Side-chain swaps in a minibinder against a Spirulina tetratricopeptide repeat protein

The target is a tetratricopeptide repeat protein from Spirulina, or possibly one domain of it. Its site combines a loop near the N-terminus with a neighboring helical surface.

Target sequence: MATRESLFLAYGEKQRLEQLAPLRMAMAANYLALGNGEQASELYQQAFTLAWAAQQYAYAGDALDALAALYSDYGQIDEAINLYQERIKAAQYAYDRYAVMETYDRIAQLHRRQGNYTAALNALRSGREVALELGHREGYFEEAMELVIQEQFEGN

Starting sequence of the 73-residue minibinder: MKKFIKSTLDTIAKELNEIVREPGLSDDAKEEIISIVRDIIDSFDDIFPNDPEIQKQVDILRDIYNKAVEEIK

Folding the sequences together gives this model.
């Protein structure tokens, strides 16, 4: 009989719910390094679900981050943006304001790549608000907004 | 996000069905996996108690979980 890769990697002792998501994250990274993005994507989706079930919101956010990066690499930019928006929700559950700030920047960069300058500026404004709360990287967002405005005018 | 949760819960349900029927797997190993599935069901009952789309998928898994518990008694 053909063996299948199981969600429960071992039929043995010492399996707990909280161990499944980190293991799936590691497995996904290995498949990604081997160039198998399809399998990596499936494992990251499983990691997200298992992390959410285990209330491991940092792992859930990391899985979404990895999925969004994969979708962006495959040219599925709209899907990547949607996943980064879900990543922000997970970061809020994890009380990770730095991740929220960084994810707004990633959303802005994807919008910028598509020429969606209004959406890019909106994301940068949101990131700047978090940067102000943190007292960190406010100047980066101000400079990024200036560059996007310049690109928008040059496209006239 | 719901798409990822639904797909994963569907996979868990299919694997639980297979595990219950695996003749080379000990009852202790089956009970360990069944306990993890119970924790997953309980977690999504707490997290998405009023989401009918998620609860429909959780209900499918719960039915398979209940059968699995009964079959190893």
């Amino acid at each position: 009989m053909a063996t299948r890769e199981s969600l429960f990697l071992a039929y043995g002792e010492k399996q707990r719910l909280e161990q499944l998501a980190p293991l799936r994250m590691a497995m996904a990274a290995n498949y990604l390094a081997l160039g198998n993005g399809e399998q990596a994507s499936e494992l990251y989706q499983q990691a997200f679900t298992l992390a959410w079930a285990a209330q491991q919101y940092a792992y859930a956010g990391d899985a979404l981050d990895a999925l969004a990066a994969l979708y962006s690499d495959y040219g599925q930019i709209d899907e990547a943006i949607n996943l980064y928006q879900e990543r922000i929700k997970a970061a809020q559950y994890a009380y990770d304001r730095y991740a929220v700030m960084e994810t707004y920047d990633r959303i802005a960069q994807l919008h910028r790549r598509q020429g969606n300058y209004t959406a890019a500026l909106n994301a940068l404004r949101s990131g700047r608000e978090v940067a102000l709360e943190l007292g960190h990287r406010e100047g980066y967002f101000e400079e990024a907004m200036e560059l996007v405005i310049q690109e928008q005018f040059e496209g006239n | 996000m719901k798409k990822f949760i639904k797909s994963t819960l569907d996979t868990i349900a299919k694997e639980l069905n297979e595990i219950v029927r695996e003749p080379g797997l000990s009852d202790d190993a089956k009970e360990e996996i069944i306990s993890i599935v119970r924790d997953i069901i309980d977690s999504f009952d707490d997290i998405f108690p009023n989401d009918p789309e998620i609860q429909k998928q959780v209900d499918i898994l719960r039915d398979i979980y209940n059968k699995a518990v009964e079959e190893i008694k």

All structures are computed, and every binding outcome is a prediction drawn from a modeled interface, not a measurement. Each round applies one or two swaps to the binder and compares the result with the reference, the best design so far.

Round 1 combines Thr8Glu and Ser43Leu. Thr8, in the binder's first helix, touches target Gln46 and hydrogen-bonds to Thr49, while Ser43, in the second helix, bonds to the backbone of target Ala53. The result is a large predicted loss, and the variant cannot be placed reliably on the target. Larger side chains may not fit where these small hydroxyl groups sit, though neither swap is tested alone.

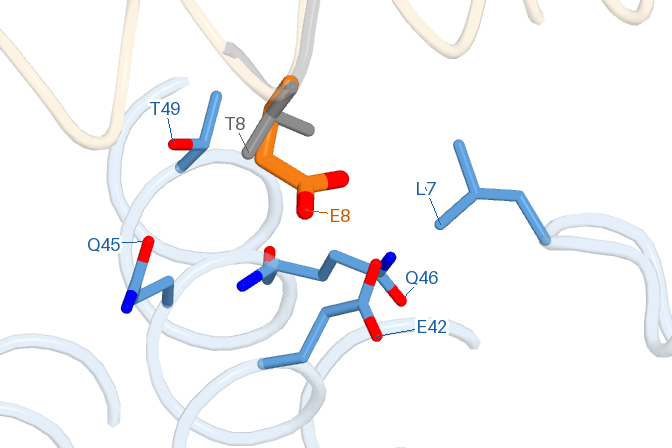
Thr8Glu is overlaid on the reference pose near Gln46 and Thr49, with the old side chain gray, the new one orange and target residues blue. Here and below, any dashes link polar atoms that lie close in one sampled model; the text goes by what most predictions agree on, which may be fewer bonds.

Round 2 makes Glu32Lys and Phe44Glu in the second helix. Glu32 hydrogen-bonds to the backbone of target Gln15, and Phe44 rests against target Thr49 and Ala53. The pair ranks far worse and yields no dependable binding geometry. The charge reversal, the replacement of a packed ring with a carboxylate, or both could be responsible.

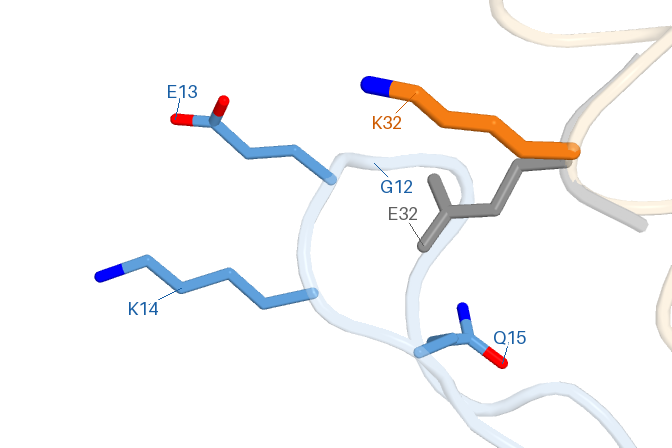
Glu32Lys is overlaid on the reference pose beside target Gly12 through Gln15.

Round 3 introduces Ala29Lys in the second helix, where alanine touches target Tyr11. The swap is predicted to be beneficial and enters the reference. Lysine reaches target Ala10 as well as Tyr11. Binder Ile12 and Glu15 gain contact with target Phe8, while binder Leu25 and Ile33 lose Tyr11. The longer side chain probably helps the target loop settle differently against the binder.

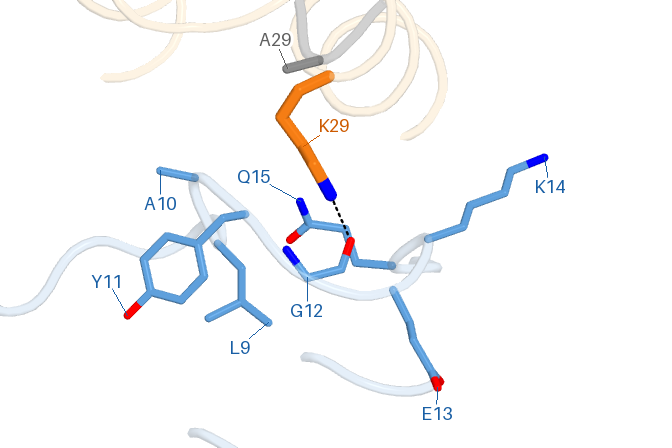
Ala29Lys is shown with target Leu9 through Gln15.

Round 4 tests Leu25Ile in the loop between the binder's helices, where leucine now touches target Ala10. The variant comes out ahead in the prediction and is carried forward. Isoleucine touches the same alanine, so the contacts do not explain the gain.

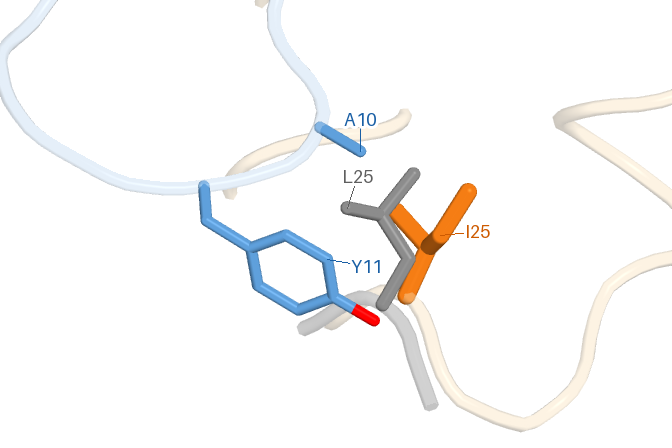
Leu25Ile appears beside target Ala10 and Tyr11.

Round 5 makes Asp28Glu at a second-helix position with no lasting target contact. It is predicted to be neutral, and the reference keeps aspartate. Glutamate also stays clear of the target, which likely makes its extra length unimportant.

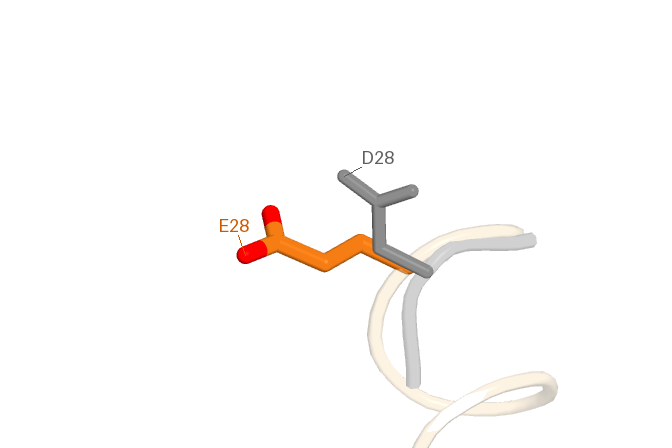
Asp28Glu is shown with no target residue near enough to draw.

Round 6 tests Phe44Tyr, adding a hydroxyl to the ring that lies against target Thr49 and Ala53. This is expected to reduce affinity sharply, and no reliable complex emerges. The site may lack room or a bonding partner for the hydroxyl. A need for a nonpolar side chain here would also fit round 2.

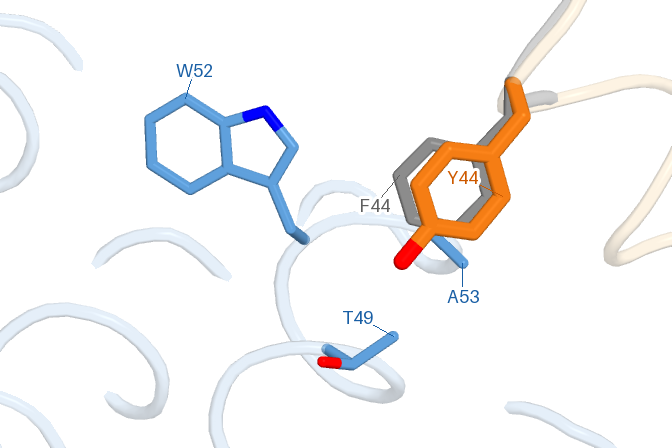
Phe44Tyr is overlaid on the reference pose near target Thr49, Trp52 and Ala53.

Round 7 makes Ile12Leu in the first helix, where isoleucine packs against target Leu7 and Phe8. The variant falls far behind in the prediction. Leucine keeps both partners, but binder Ile25 loses target Ala10, and binder Lys29 loses its packing with Ala10 and Tyr11. Moving the side chain's branch point may shift the target loop enough to loosen contacts farther along it.

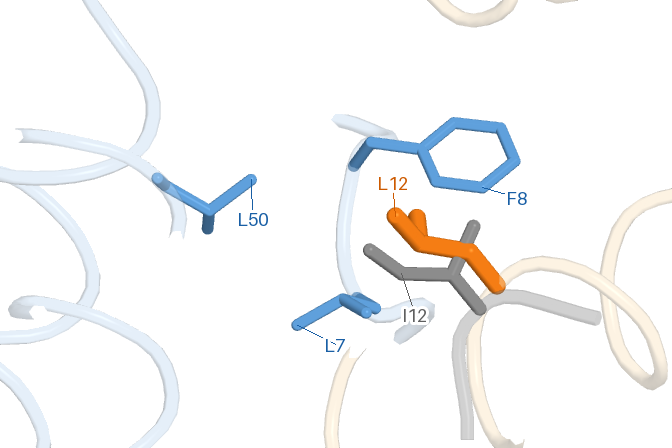
Ile12Leu is shown with target Leu7, Phe8 and Leu50.

Round 8 pairs Ile12Leu with Ile40Leu, which alters a second-helix residue touching target Leu17 and Ala53. The predicted loss is large. Of their predecessors' partners, Leu12 retains only target Phe8 and Leu40 only target Leu17, suggesting a poorer fit. Since Ile12Leu ranks far worse by itself, the effect of Ile40Leu is unresolved.

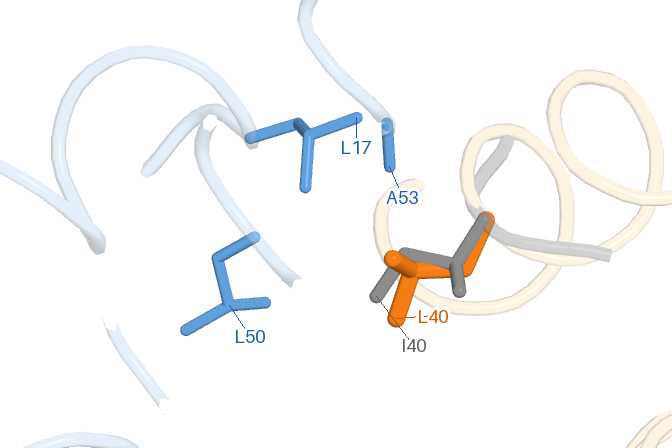
Ile40Leu appears among target Leu17, Leu50 and Ala53.

Round 9 changes two first-helix threonines through Thr8Leu and Thr11Phe. Thr8 hydrogen-bonds to target Thr49, and Thr11 touches target Leu7. Together the swaps are predicted to be strongly deleterious, leaving the binder's placement uncertain. Leucine cannot make the hydrogen bond, and either larger residue could crowd the interface. As in round 1, the second swap prevents assigning the loss to position 8.

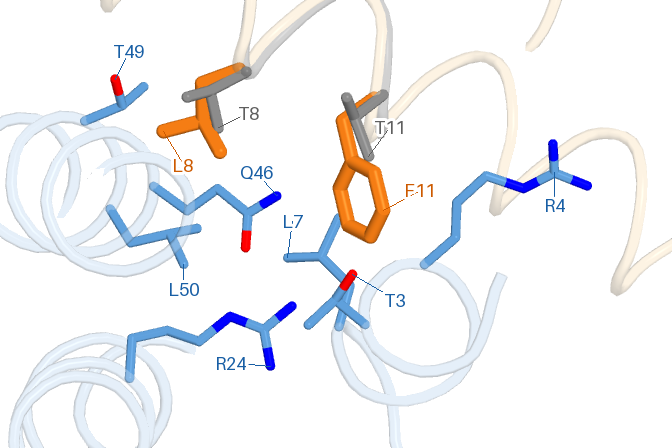
Thr8Leu and Thr11Phe are overlaid on the reference pose near target Leu7, Gln46 and Thr49.

Round 10 tests Lys29Arg. In the current reference, lysine touches target Ala10 and Tyr11 and hydrogen-bonds to the backbone of Gly12 and Glu13. The variant ranks worse. Arginine keeps the backbone bonds and Ala10 but loses Tyr11, while binder Ile25 loses target Ala10 and binder Glu32 loses contacts with target Gln15. With charge unchanged, the broader guanidinium group seems to fit this loop less well.

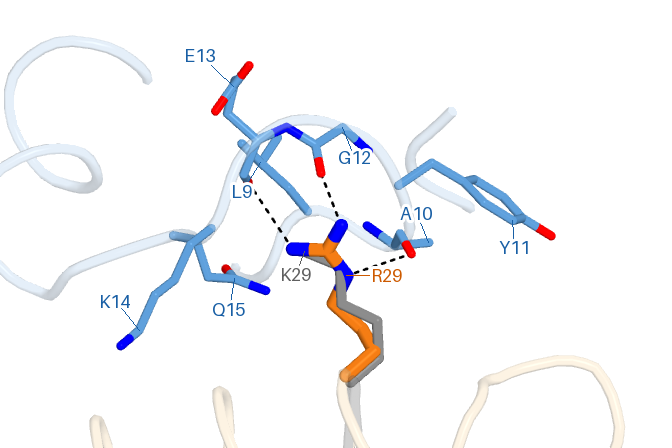
Lys29Arg is shown alongside target Ala10, Tyr11, Gly12 and Glu13.

Round 11 combines Asp39Glu and Ile47Gln in the second helix. Asp39 only grazes target Leu17, and Ile47 leans on target Trp52. The pair is expected to enhance affinity, and both swaps join the reference. Gln47 hydrogen-bonds to the backbone and side chain of Trp52 and to target Tyr57. Glu39 packs against Leu17, although it lies near the like-charged target Glu18. Glutamine's amide, which both donates and accepts hydrogen bonds, plausibly suits the polar groups on these aromatic residues, but neither swap can be credited alone.

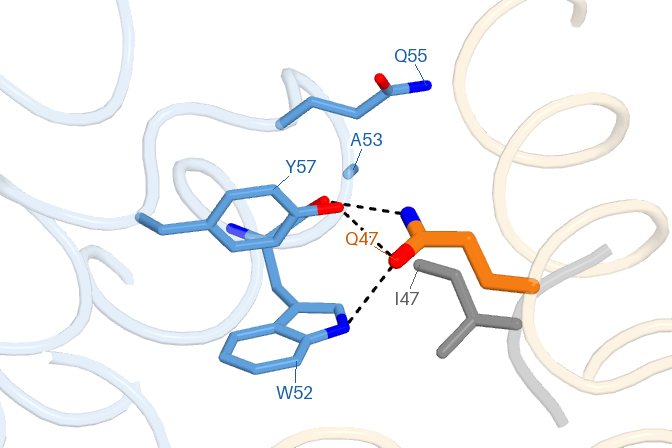
Ile47Gln appears with target Trp52, Ala53, Gln55 and Tyr57.

Round 12 makes Phe4Met and Ser43Asp. Phe4, in the first helix, sits among target Gln45, Phe48, Leu64, Leu67 and Leu83, and Ser43 bonds to the backbone of target Ala53. A large predicted loss follows. Met4 does not reach Leu67, Asp43 touches Ala53 without the hydrogen bond, and binder Ile5 loses its packing with target Thr49, though binder Gln47 gains packing with target Trp52. Methionine may underfill the pocket, and aspartate lacks serine's donor hydroxyl. Either could account for the result.

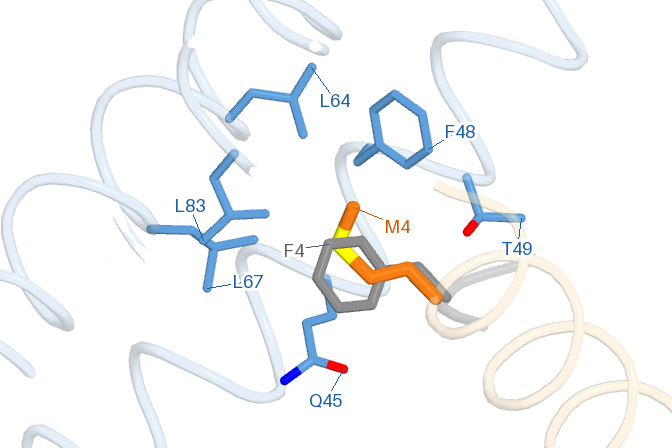
Phe4Met is shown among target Phe48, Leu64, Leu67 and Leu83.

Round 13 pairs Ile12Glu with Phe48Met. Ile12 contacts target Leu7 and Phe8, and the binder's own Phe48, just past the second helix, contacts target Trp52. The variant comes out behind in the prediction. Glu12 keeps both partners, but Met48 has no persistent contact, binder Thr11 loses Leu7, and binder Lys29 loses target Ala10. A charge beside nonpolar residues and the loss of aromatic packing are both plausible costs.

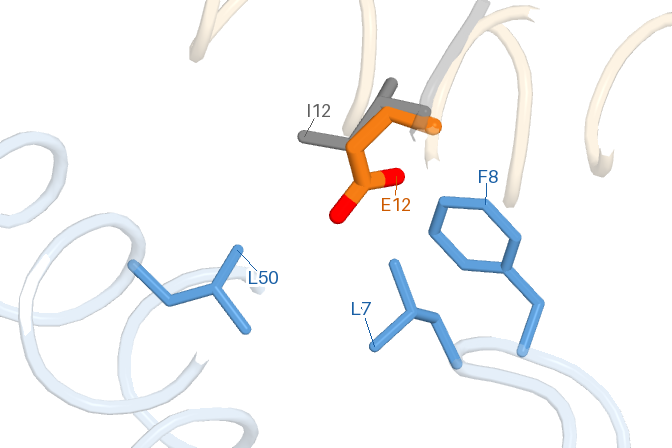
Ile12Glu appears beside target Leu7, Phe8 and Leu50.

Round 14 tests Val37Ala, shortening a second-helix residue that touches target Phe8. The ranking is essentially unchanged, so valine stays. Alanine gives up the contact, which is probably dispensable because other binder side chains also surround that ring.

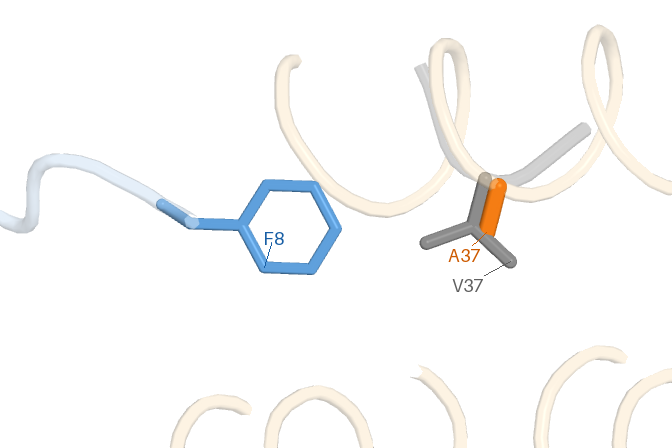
Val37Ala is shown with target Phe8.

Round 15 introduces Ile40Lys, where isoleucine lies against target Leu17 and Ala53. The swap is expected to reduce affinity greatly, and the model finds no trustworthy arrangement of the chains. Burying a charged amine between nonpolar residues is the likely penalty.

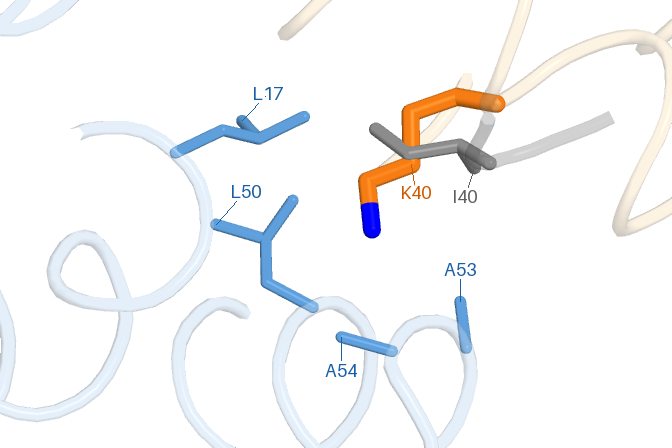
Ile40Lys is overlaid on the reference pose near target Leu17, Leu50 and Ala53.

Round 16 makes Ile5Gln in the first helix. Ile5 packs against target Phe48 and Thr49, and its backbone hydrogen-bonds to the latter. The variant ranks far worse. Glutamine retains only the packing with Thr49, binder Met1 trades target Trp52 for Leu64, and binder Phe4 loses Leu64. A polar residue here appears to unsettle the nonpolar cluster at the binder's N-terminus.

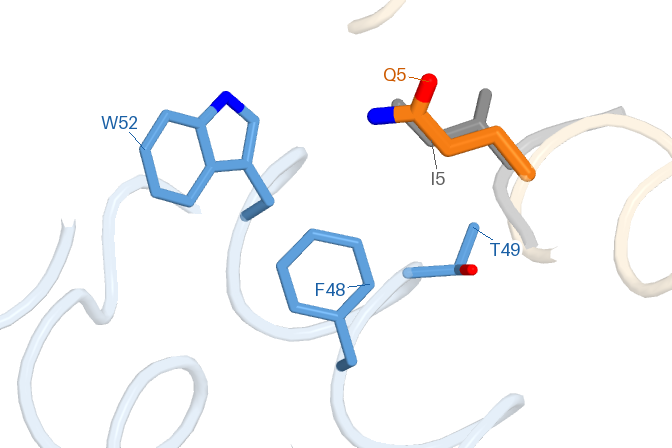
Ile5Gln appears with target Phe48, Thr49 and Trp52.

The best design is the reference established in round 11, carrying Leu25Ile, Ala29Lys, Asp39Glu and Ile47Gln. It ranks far better than the start, and its interface is predicted with confidence.

Final sequence: MKKFIKSTLDTIAKELNEIVREPGISDDKKEEIISIVREIIDSFDDQFPNDPEIQKQVDILRDIYNKAVEEIK

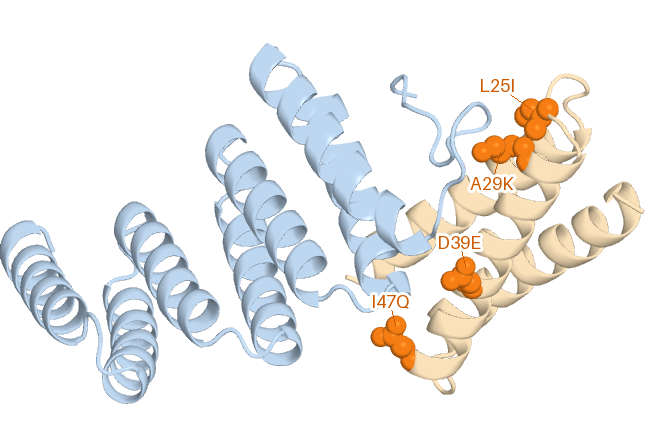
The final complex shows the target in pale blue and the binder in pale orange, with side chains that differ from the start as orange spheres.

On the target's helical surface, the predictions favor closely fitting nonpolar side chains: binder Ile5 against target Phe48, Ile40 against target Leu17 and Ala53, and Phe44 against target Thr49 and Ala53. Evidence from paired swaps, which is less certain, supports binder Phe4 in the leucine-lined pocket, small hydroxyl residues at positions 8 and 43, and Glu39 together with a Gln47 that bonds to target Trp52 and Tyr57.

Along the target's loop, the predictions favor binder Ile12 against target Leu7 and Phe8, Ile25 beside target Ala10, and Lys29 reaching the loop backbone. Binder positions 28 and 37 tolerate the modest swaps tried. The predictions argue against polar or charged groups at binder positions 5, 40 and 44, and against treating similar residues as interchangeable, since leucine at 12, arginine at 29 and tyrosine at 44 each bring a predicted loss.